Researcher: The target is a TonB C-terminal domain-containing protein from Brevundimonas: MLAMMLAAALVAQEPVQAPAPIWRSRPFPEFPAKALVDGVEAADVRLDCLLTTEGRFSDCRIETDSRPDYEFAKEALKATSGARAVPLQEDGVAVPGRVSVEIRFRLG

The starting minibinder is: DELDELFGSKTYDMDKEEAREFLEKHRDDMSPSGYERLKKAVEDGGRLYIFIDKNGNLQLAVAYNEAQ

Backbone model:
């Protein structure tokens, strides 16, 4: 009885996707050269990053990558260094926290 | 010699002002509808890329690389 209830509680602890940032300055990733040459028309990269109280991104990790055979994630990661966002708030005070950064790459 | 700088499949991406100048300079080399499509794409935030494809041919592409 008690053991079954604890197991159910553990299963119910799925990770919640972090919120998207509110941008001050968006990242400007480059389209990977090899993907251009090979004619890859689309990719989606999602990063999980720490957003600091200064509005900077750090400790970015690749959450998903639709084309891991190309360098889309590499370009997305590089672009986070120049990006800025509004810091997360708790009761009007800036706090650090995780954010989910989704970057779409599309040929026109 | 600009092609030499693109040597090795490296793309040359243009900032918005460079893209505008390139499109006006080469306007007579494209159809009116092709020019208008590319110009709109650049003004809408698309990035213009010049690259050498695997056959050695000069290519032009527009990409939208957007954070959500």
């Amino acid at each position: 009885m008690l053991a079954m209830m604890l197991a159910a509680a553990l299963v119910a602890q799925e990770p919640v996707q972090a919120p998207a940032p509110i941008w001050r300055s968006r990242p400007f990733p480059e389209f990977p050269a090899k993907a251009l040459v090979d004619g890859v028309e689309a990719a989606d990269v999602r990063l999980d990053c720490l957003l600091t109280t200064e509005g900077r991104f750090s400790d970015c990790r690749i959450e998903t990558d639709s084309r891991p055979d190309y360098e889309f994630a590499k370009e997305a990661l590089k672009a986070t260094s120049g990006a800025r966002a509004v810091p997360l708030q708790e009761d009007g005070v800036a706090v650090p926290g995780r954010v989910s950064v989704e970057i779409r790459f599309r040929l026109g | 010699d600009e092609l030499d700088e693109l040597f090795g499949s490296k793309t040359y991406d243009m900032d918005k002002e460079e893209a505008r100048e390139f499109l006006e300079k080469h306007r007579d080399d494209m159809s009116p509808s092709g020019y208008e499509r590319l110009k709109k794409a650049v003004e809408d935030g698309g990035r213009l890329y010049i690259f050498i494809d695997k056959n050695g041919n000069l290519q032009l592409a527009v990409a939208y690389n957007e954070a959500q």

All structures and binding outcomes here are computer predictions, not measurements.

What does p.Ile52Lys do? The binder's Ile52, on its second strand, only grazes the target's Val37.

Modeller: Computed binding goes up, and this mutant becomes the incumbent. Lysine makes the same glancing contact, so the contacts don't explain the gain.

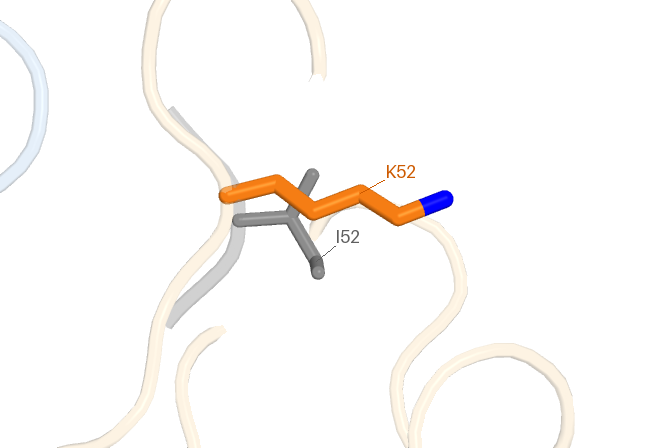
The binder's p.Ile52Lys has no target residue near enough to draw; close-ups show old side chains in gray, new ones in orange and target residues in blue. The close-ups each come from a single predicted structure, whose polar contacts are dashed; only those that persist from model to model count as bonds in the text.

Researcher: What about p.Arg47Trp/p.Glu66Met? Arg47 forms a salt bridge with the target's Glu30, while Glu66, on the binder's third strand, pairs backbones with the target's Arg104.

Modeller: It is expected to be a much weaker binder, and no reliable binding arrangement emerges. Tryptophan cannot make that salt bridge, but either change could be responsible.

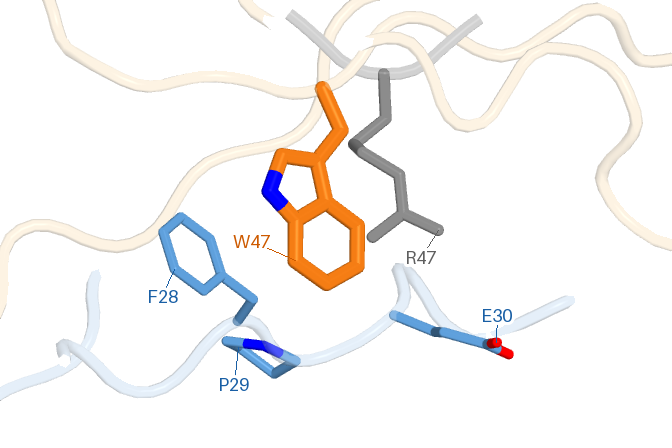
The p.Arg47Trp change, with target Phe28, Pro29 and Glu30.

Researcher: And p.Thr11Ile/p.Asn65Val? Thr11, in a binder loop, touches the target's Ala33 and Leu36. Asn65, on the third strand, hydrogen-bonds to the backbone of target Pro29 and rests against Pro29, Phe31 and Phe105.

Modeller: The pair is expected to reduce affinity. Ile11 keeps threonine's contacts, but Val65 loses the hydrogen bond and Phe31, and binder links to target Glu30 and Asp38 disappear. Valine's lack of a hydrogen-bond donor may matter, though neither change is isolated.

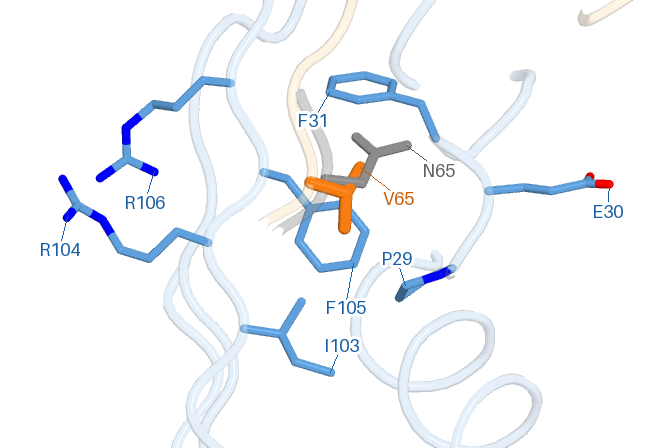
The p.Asn65Val change, with target residues including Pro29, Phe31 and Phe105.

Researcher: The binder's Tyr64 pairs backbones with the target's Arg106 and lies against Gly108. How does p.Tyr64Phe fare?

Modeller: It gives a predicted gain and joins Lys52 in the incumbent. Phenylalanine keeps both contacts, so the hydroxyl seems dispensable, but nothing in them accounts for an improvement.

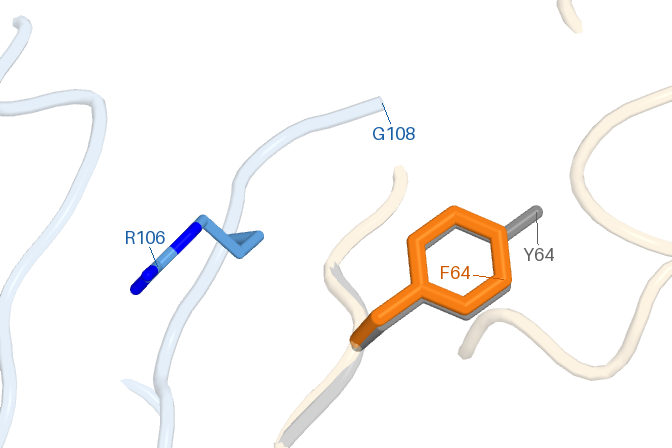
The p.Tyr64Phe change, with target Arg106 and Gly108.

Researcher: What happens with p.Ala67Gln? Near the binder's C-terminus, Ala67 nestles against target Trp23 and Pro27, and its backbone hydrogen-bonds to Arg26.

Modeller: Computed binding drops sharply, and the binder has no dependable placement. The space probably fits a methyl group but not a long, polar side chain.

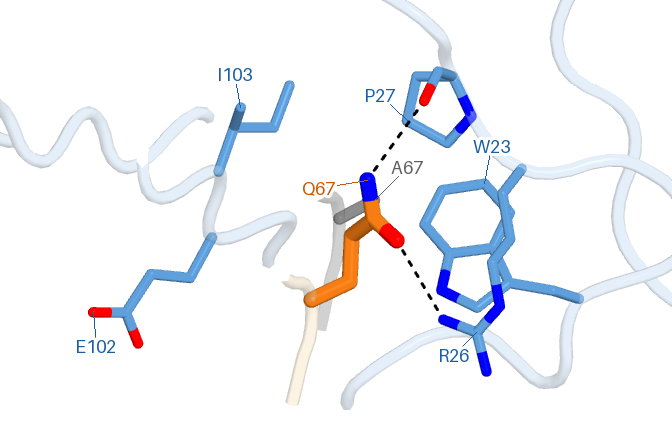
The p.Ala67Gln change, with target residues including Trp23, Arg26 and Pro27.

Researcher: Consider p.Tyr49Lys. Tyr49, on the binder's second strand, covers target Phe31 and Leu36 and hydrogen-bonds to Glu30 and the Phe31 backbone.

Modeller: That is a large predicted loss. Lysine still reaches Leu36 and forms a salt bridge with Glu30, but it loses Phe31, and the binder's Arg47 gives up its own bridge. A charge pair apparently cannot replace a ring on this hydrophobic patch.

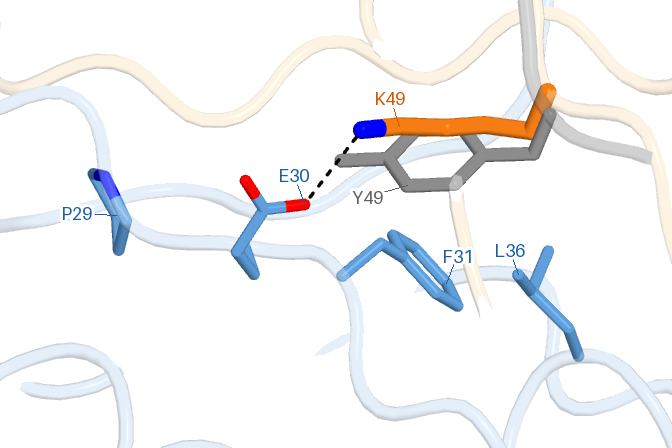
The p.Tyr49Lys change, with target Pro29, Glu30, Phe31 and Leu36.

Researcher: How about p.Asn65His alone, replacing the binder asparagine that meets target Pro29, Phe31 and Phe105?

Modeller: Histidine is expected to reduce affinity greatly. It keeps the hydrogen bond to Pro29 but trades Phe31 and Phe105 for the target's Phe28, while binder Arg47 and Tyr49 let go of Glu30. The ring may be too bulky to settle against Phe105.

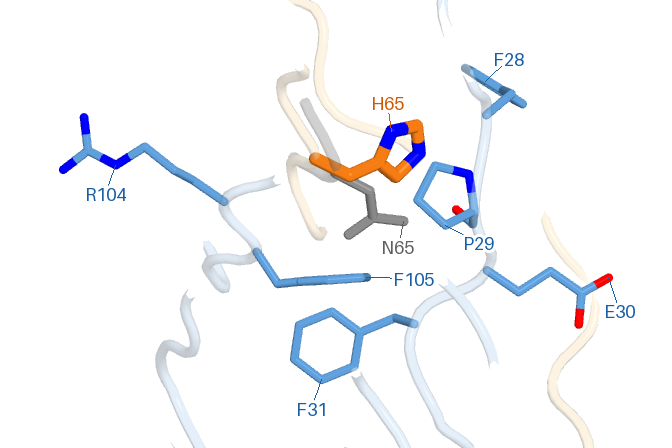
The p.Asn65His change, with target residues including Phe28, Pro29 and Phe105.

Researcher: And p.Phe51Val/p.Gln68Trp? The binder's Phe51 leans on target Leu36 and Val37. Its terminal Gln68 makes backbone hydrogen bonds to target Trp23 and Glu102 and touches Glu102 and Arg104.

Modeller: This mutant is expected to be a far weaker binder, with no trustworthy modelled complex. Valine may cover too little of the target helix, or tryptophan may crowd the strand's end; the effects can't be separated.

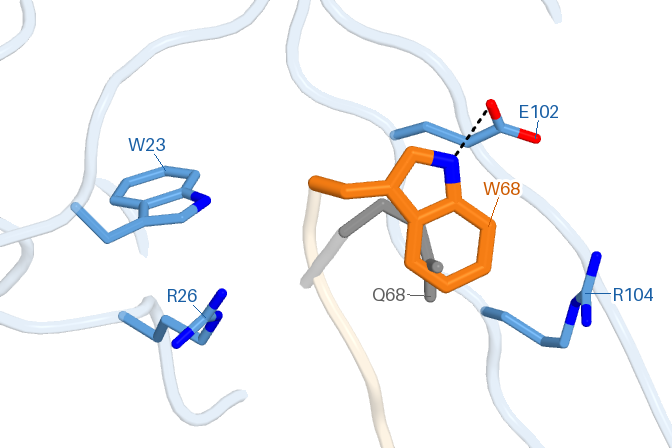
The p.Gln68Trp change, with target Trp23, Arg26, Glu102 and Arg104.

Researcher: What of p.Asp13Val/p.Asn65Thr? Asp13, on the binder's first strand, sits near the target's likewise negative Glu30. Asn65 still holds target Pro29, Phe31 and Phe105.

Modeller: Together they are expected to enhance affinity, and both enter the incumbent. Val13 touches Glu30 without the charge repulsion. Thr65 loses Phe31 but keeps Phe105 and the Pro29 hydrogen bond, as a compact donor might. Binder Arg47 and Tyr49 release Glu30, with Arg47 moving to target Phe28. Either change could supply the gain.

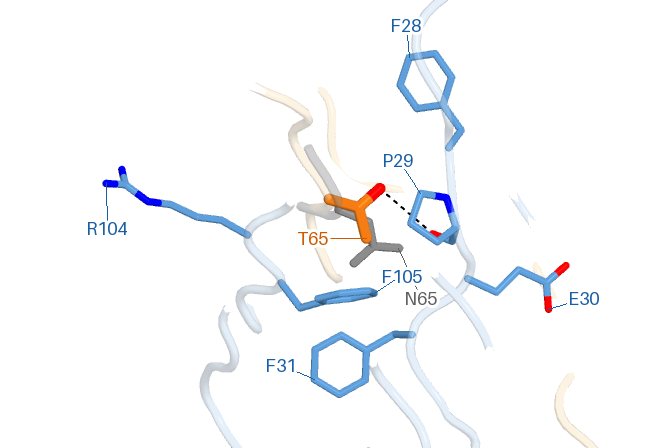
The p.Asn65Thr change, with target residues including Pro29, Phe31 and Phe105.

Researcher: Does p.His26Tyr matter? His26, in the binder's second helix, has no persistent target contact.

Modeller: Computed binding is essentially unchanged, so the incumbent stands. Tyrosine doesn't engage the target either.

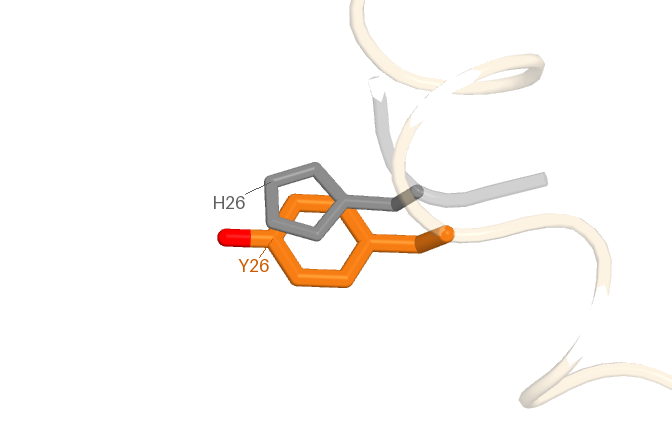
The p.His26Tyr change, with no target residue in range.

Researcher: What about p.Tyr49Ser? The binder's tyrosine still covers target Phe31 and Leu36 and bonds to the Phe31 backbone.

Modeller: Computed binding goes down. Serine merely brushes Leu36, and binder Val13 loses its contact with target Glu30. A hydroxyl without the ring is probably too short to reach the backbone or cover the patch.

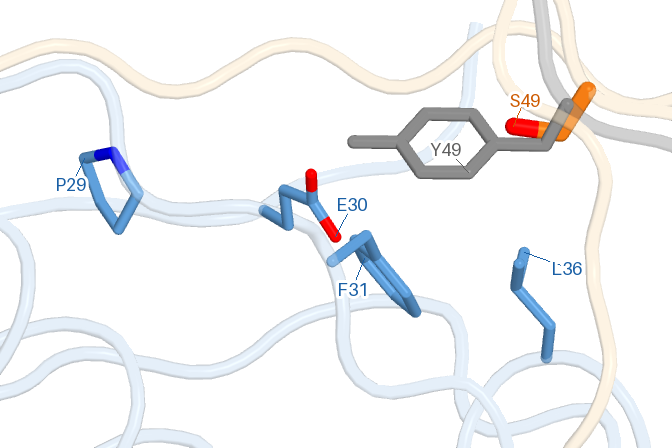
The p.Tyr49Ser change, with target Pro29, Glu30, Phe31 and Leu36.

Researcher: The binder's Arg47 now lies against target Phe28 and hydrogen-bonds to the backbones of Phe28 and Pro29. What does p.Arg47Leu do?

Modeller: The result is a predicted loss. Leucine makes no lasting contact, which suggests this target loop favors a long side chain that can donate hydrogen bonds.

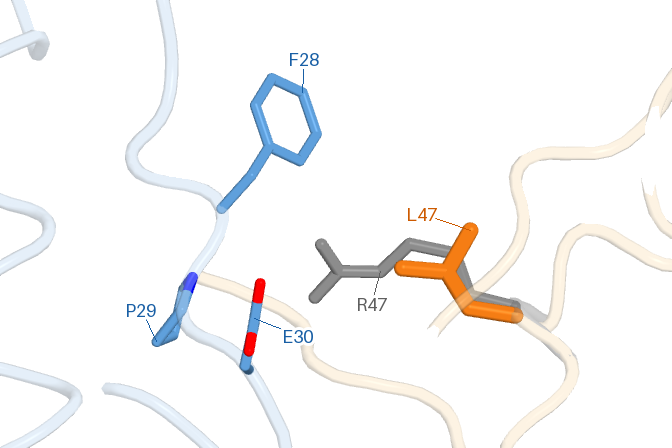
The p.Arg47Leu change, with target Phe28, Pro29 and Glu30.

Researcher: And p.Asp44Glu, in the binder's third helix, where aspartate has no regular contact with the target?

Modeller: Predicted affinity holds level, and the change isn't kept. Glutamate preserves the charge and also stays off the target.

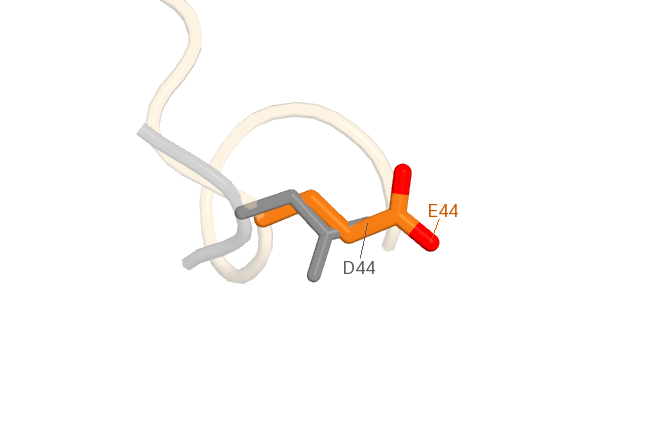
The p.Asp44Glu change, with no target residue close enough to show.

Researcher: How does p.Tyr49Asn/p.Val62Glu fare? The binder's Tyr49 sits on target Phe31 and Leu36, and its Val62 pairs backbones with target Gly108.

Modeller: It is expected to be a much weaker binder, and its placement is uncertain. Losing the ring fits the other position 49 results, though glutamate, which favors strands less than valine does, may contribute.

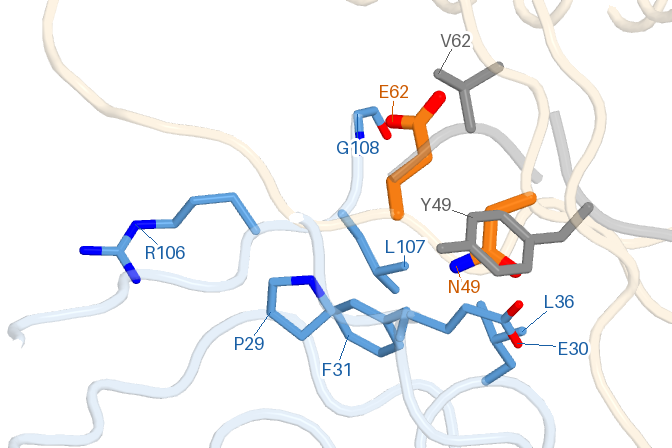
The p.Tyr49Asn/p.Val62Glu mutant laid onto the earlier design's pose, with target residues including Phe31, Leu36 and Gly108.

Researcher: What about p.Gly34Ser? Gly34, in the binder's third helix, makes no sustained target contact.

Modeller: There is no clear predicted gain or loss, so glycine stays. Serine adds nothing to the interface.

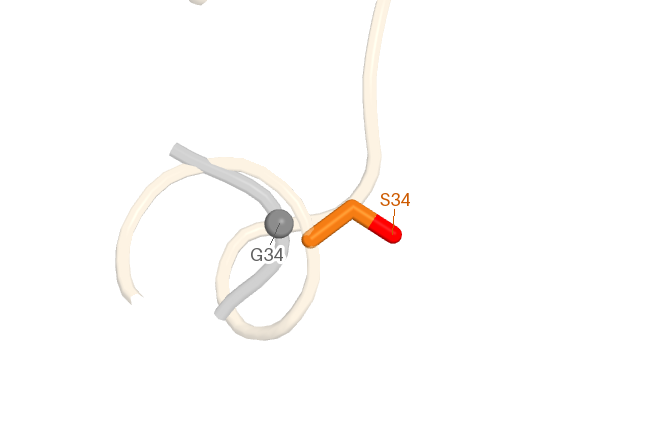
The p.Gly34Ser change, with no target residue nearby.

Researcher: And p.Tyr12Val, on the binder's first strand, where tyrosine has no consistent hold on the target?

Modeller: Computed binding is about the same, and the incumbent remains. Valine makes no contact either, and neighboring Val13 slips off target Glu30 at no evident cost.

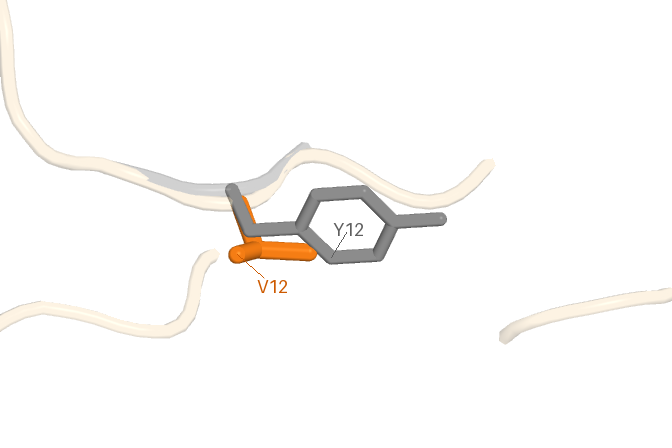
The p.Tyr12Val change, with no target residue within drawing distance.

Researcher: What does the reversion p.Phe64Tyr do? The binder's Phe64 pairs backbones with target Arg106 and touches both Arg106 and Gly108.

Modeller: It is expected to leave affinity much as it is, so Phe64 stays. Tyrosine keeps those contacts, and binder Ala63 gains one with target Leu107. The earlier advantage of phenylalanine may therefore be marginal or depend on its surroundings.

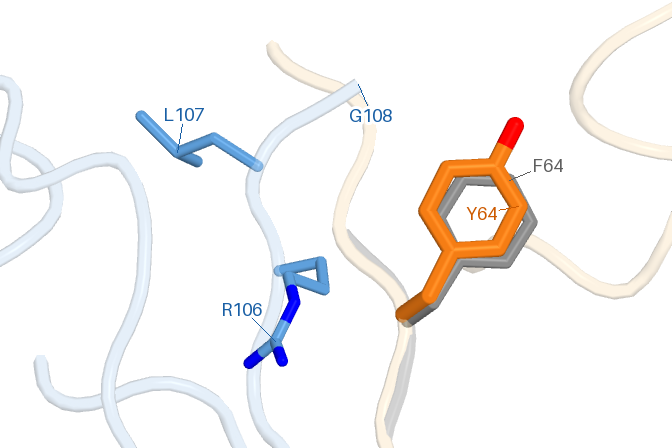
The p.Phe64Tyr change, with target Arg106, Leu107 and Gly108.

Researcher: Ala61, on the binder's third strand, just skims target Leu36. What about p.Ala61Lys?

Modeller: Computed binding hardly moves, and alanine is retained. Lysine touches target Leu36 and Leu107 and hydrogen-bonds to the Leu36 backbone, but the cost of immobilizing a flexible side chain may offset that.

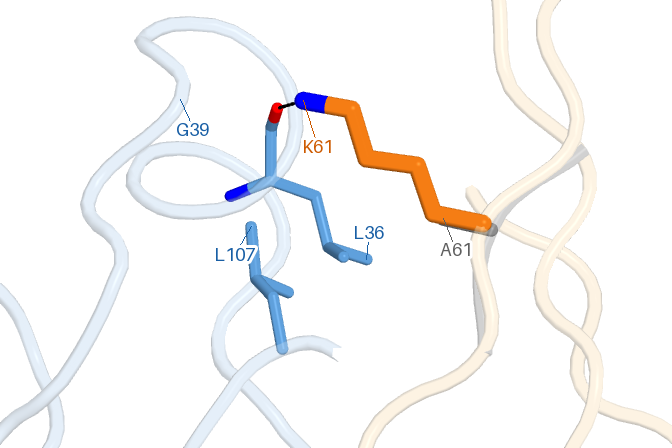
The p.Ala61Lys change, with target Leu36, Gly39 and Leu107.

Researcher: And p.Val13Ile, where the binder's valine rests against target Glu30?

Modeller: The prediction is neutral, and valine stays. Isoleucine makes the same contact, so either uncharged, branched side chain seems to serve.

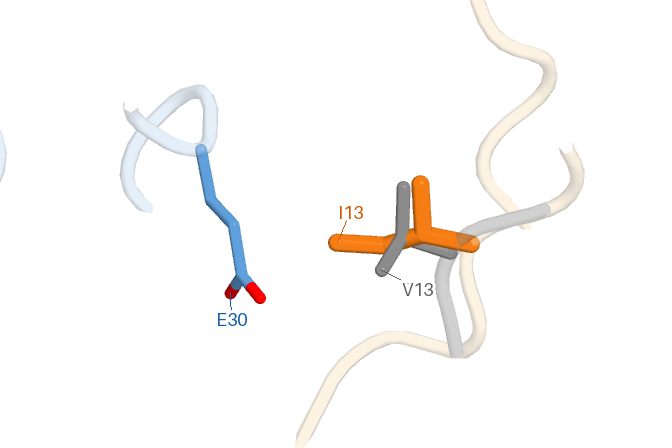
The p.Val13Ile change, with target Glu30.

Researcher: Which design comes out best, and what does this target want?

Modeller: The best carries p.Asp13Val/p.Ile52Lys/p.Tyr64Phe/p.Asn65Thr. It has a confidently modelled interface and is expected to be a far stronger binder than the start: DELDELFGSKTYVMDKEEAREFLEKHRDDMSPSGYERLKKAVEDGGRLYIFKDKNGNLQLAVAFTEAQ

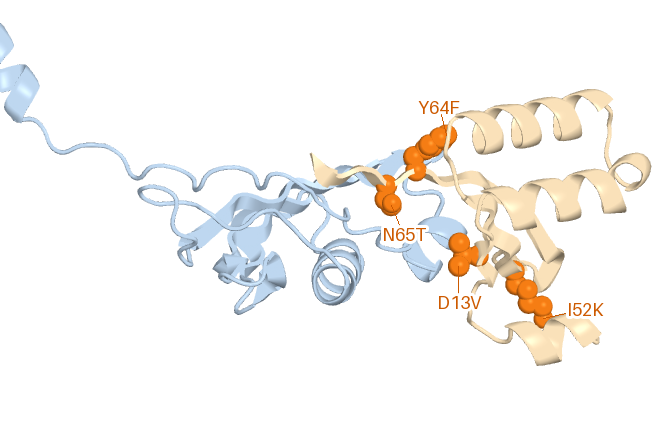
The final complex, with the target pale blue, the binder pale orange and side chains that differ from the start as orange spheres.

Modeller: The predictions favor a binder strand, residues 62 to 68, whose backbone pairs with the target's Glu102, Arg104, Arg106 and Gly108. Along it, either phenylalanine or tyrosine suits position 64. Position 65 seems to want a compact hydrogen-bond donor that reaches target Pro29 and Phe105, and position 67 a small alanine beside Trp23 and Pro27.

On the binder's second strand, they favor Arg47 bonding to the backbone of target Phe28 and Pro29, and the Tyr49 ring over target Phe31 and Leu36. Binder Phe51 covers Leu36 and Val37, though its role is never isolated, and Lys52 helps for unclear reasons. An uncharged residue at binder position 13, beside target Glu30, belongs to the best combination.

They argue against replacing Tyr49 with lysine or a small polar residue, making position 47 hydrophobic, or adding bulk at 65 or 67. Extra contacts alone do not guarantee a predicted gain, and the helix changes away from the interface make no clear difference.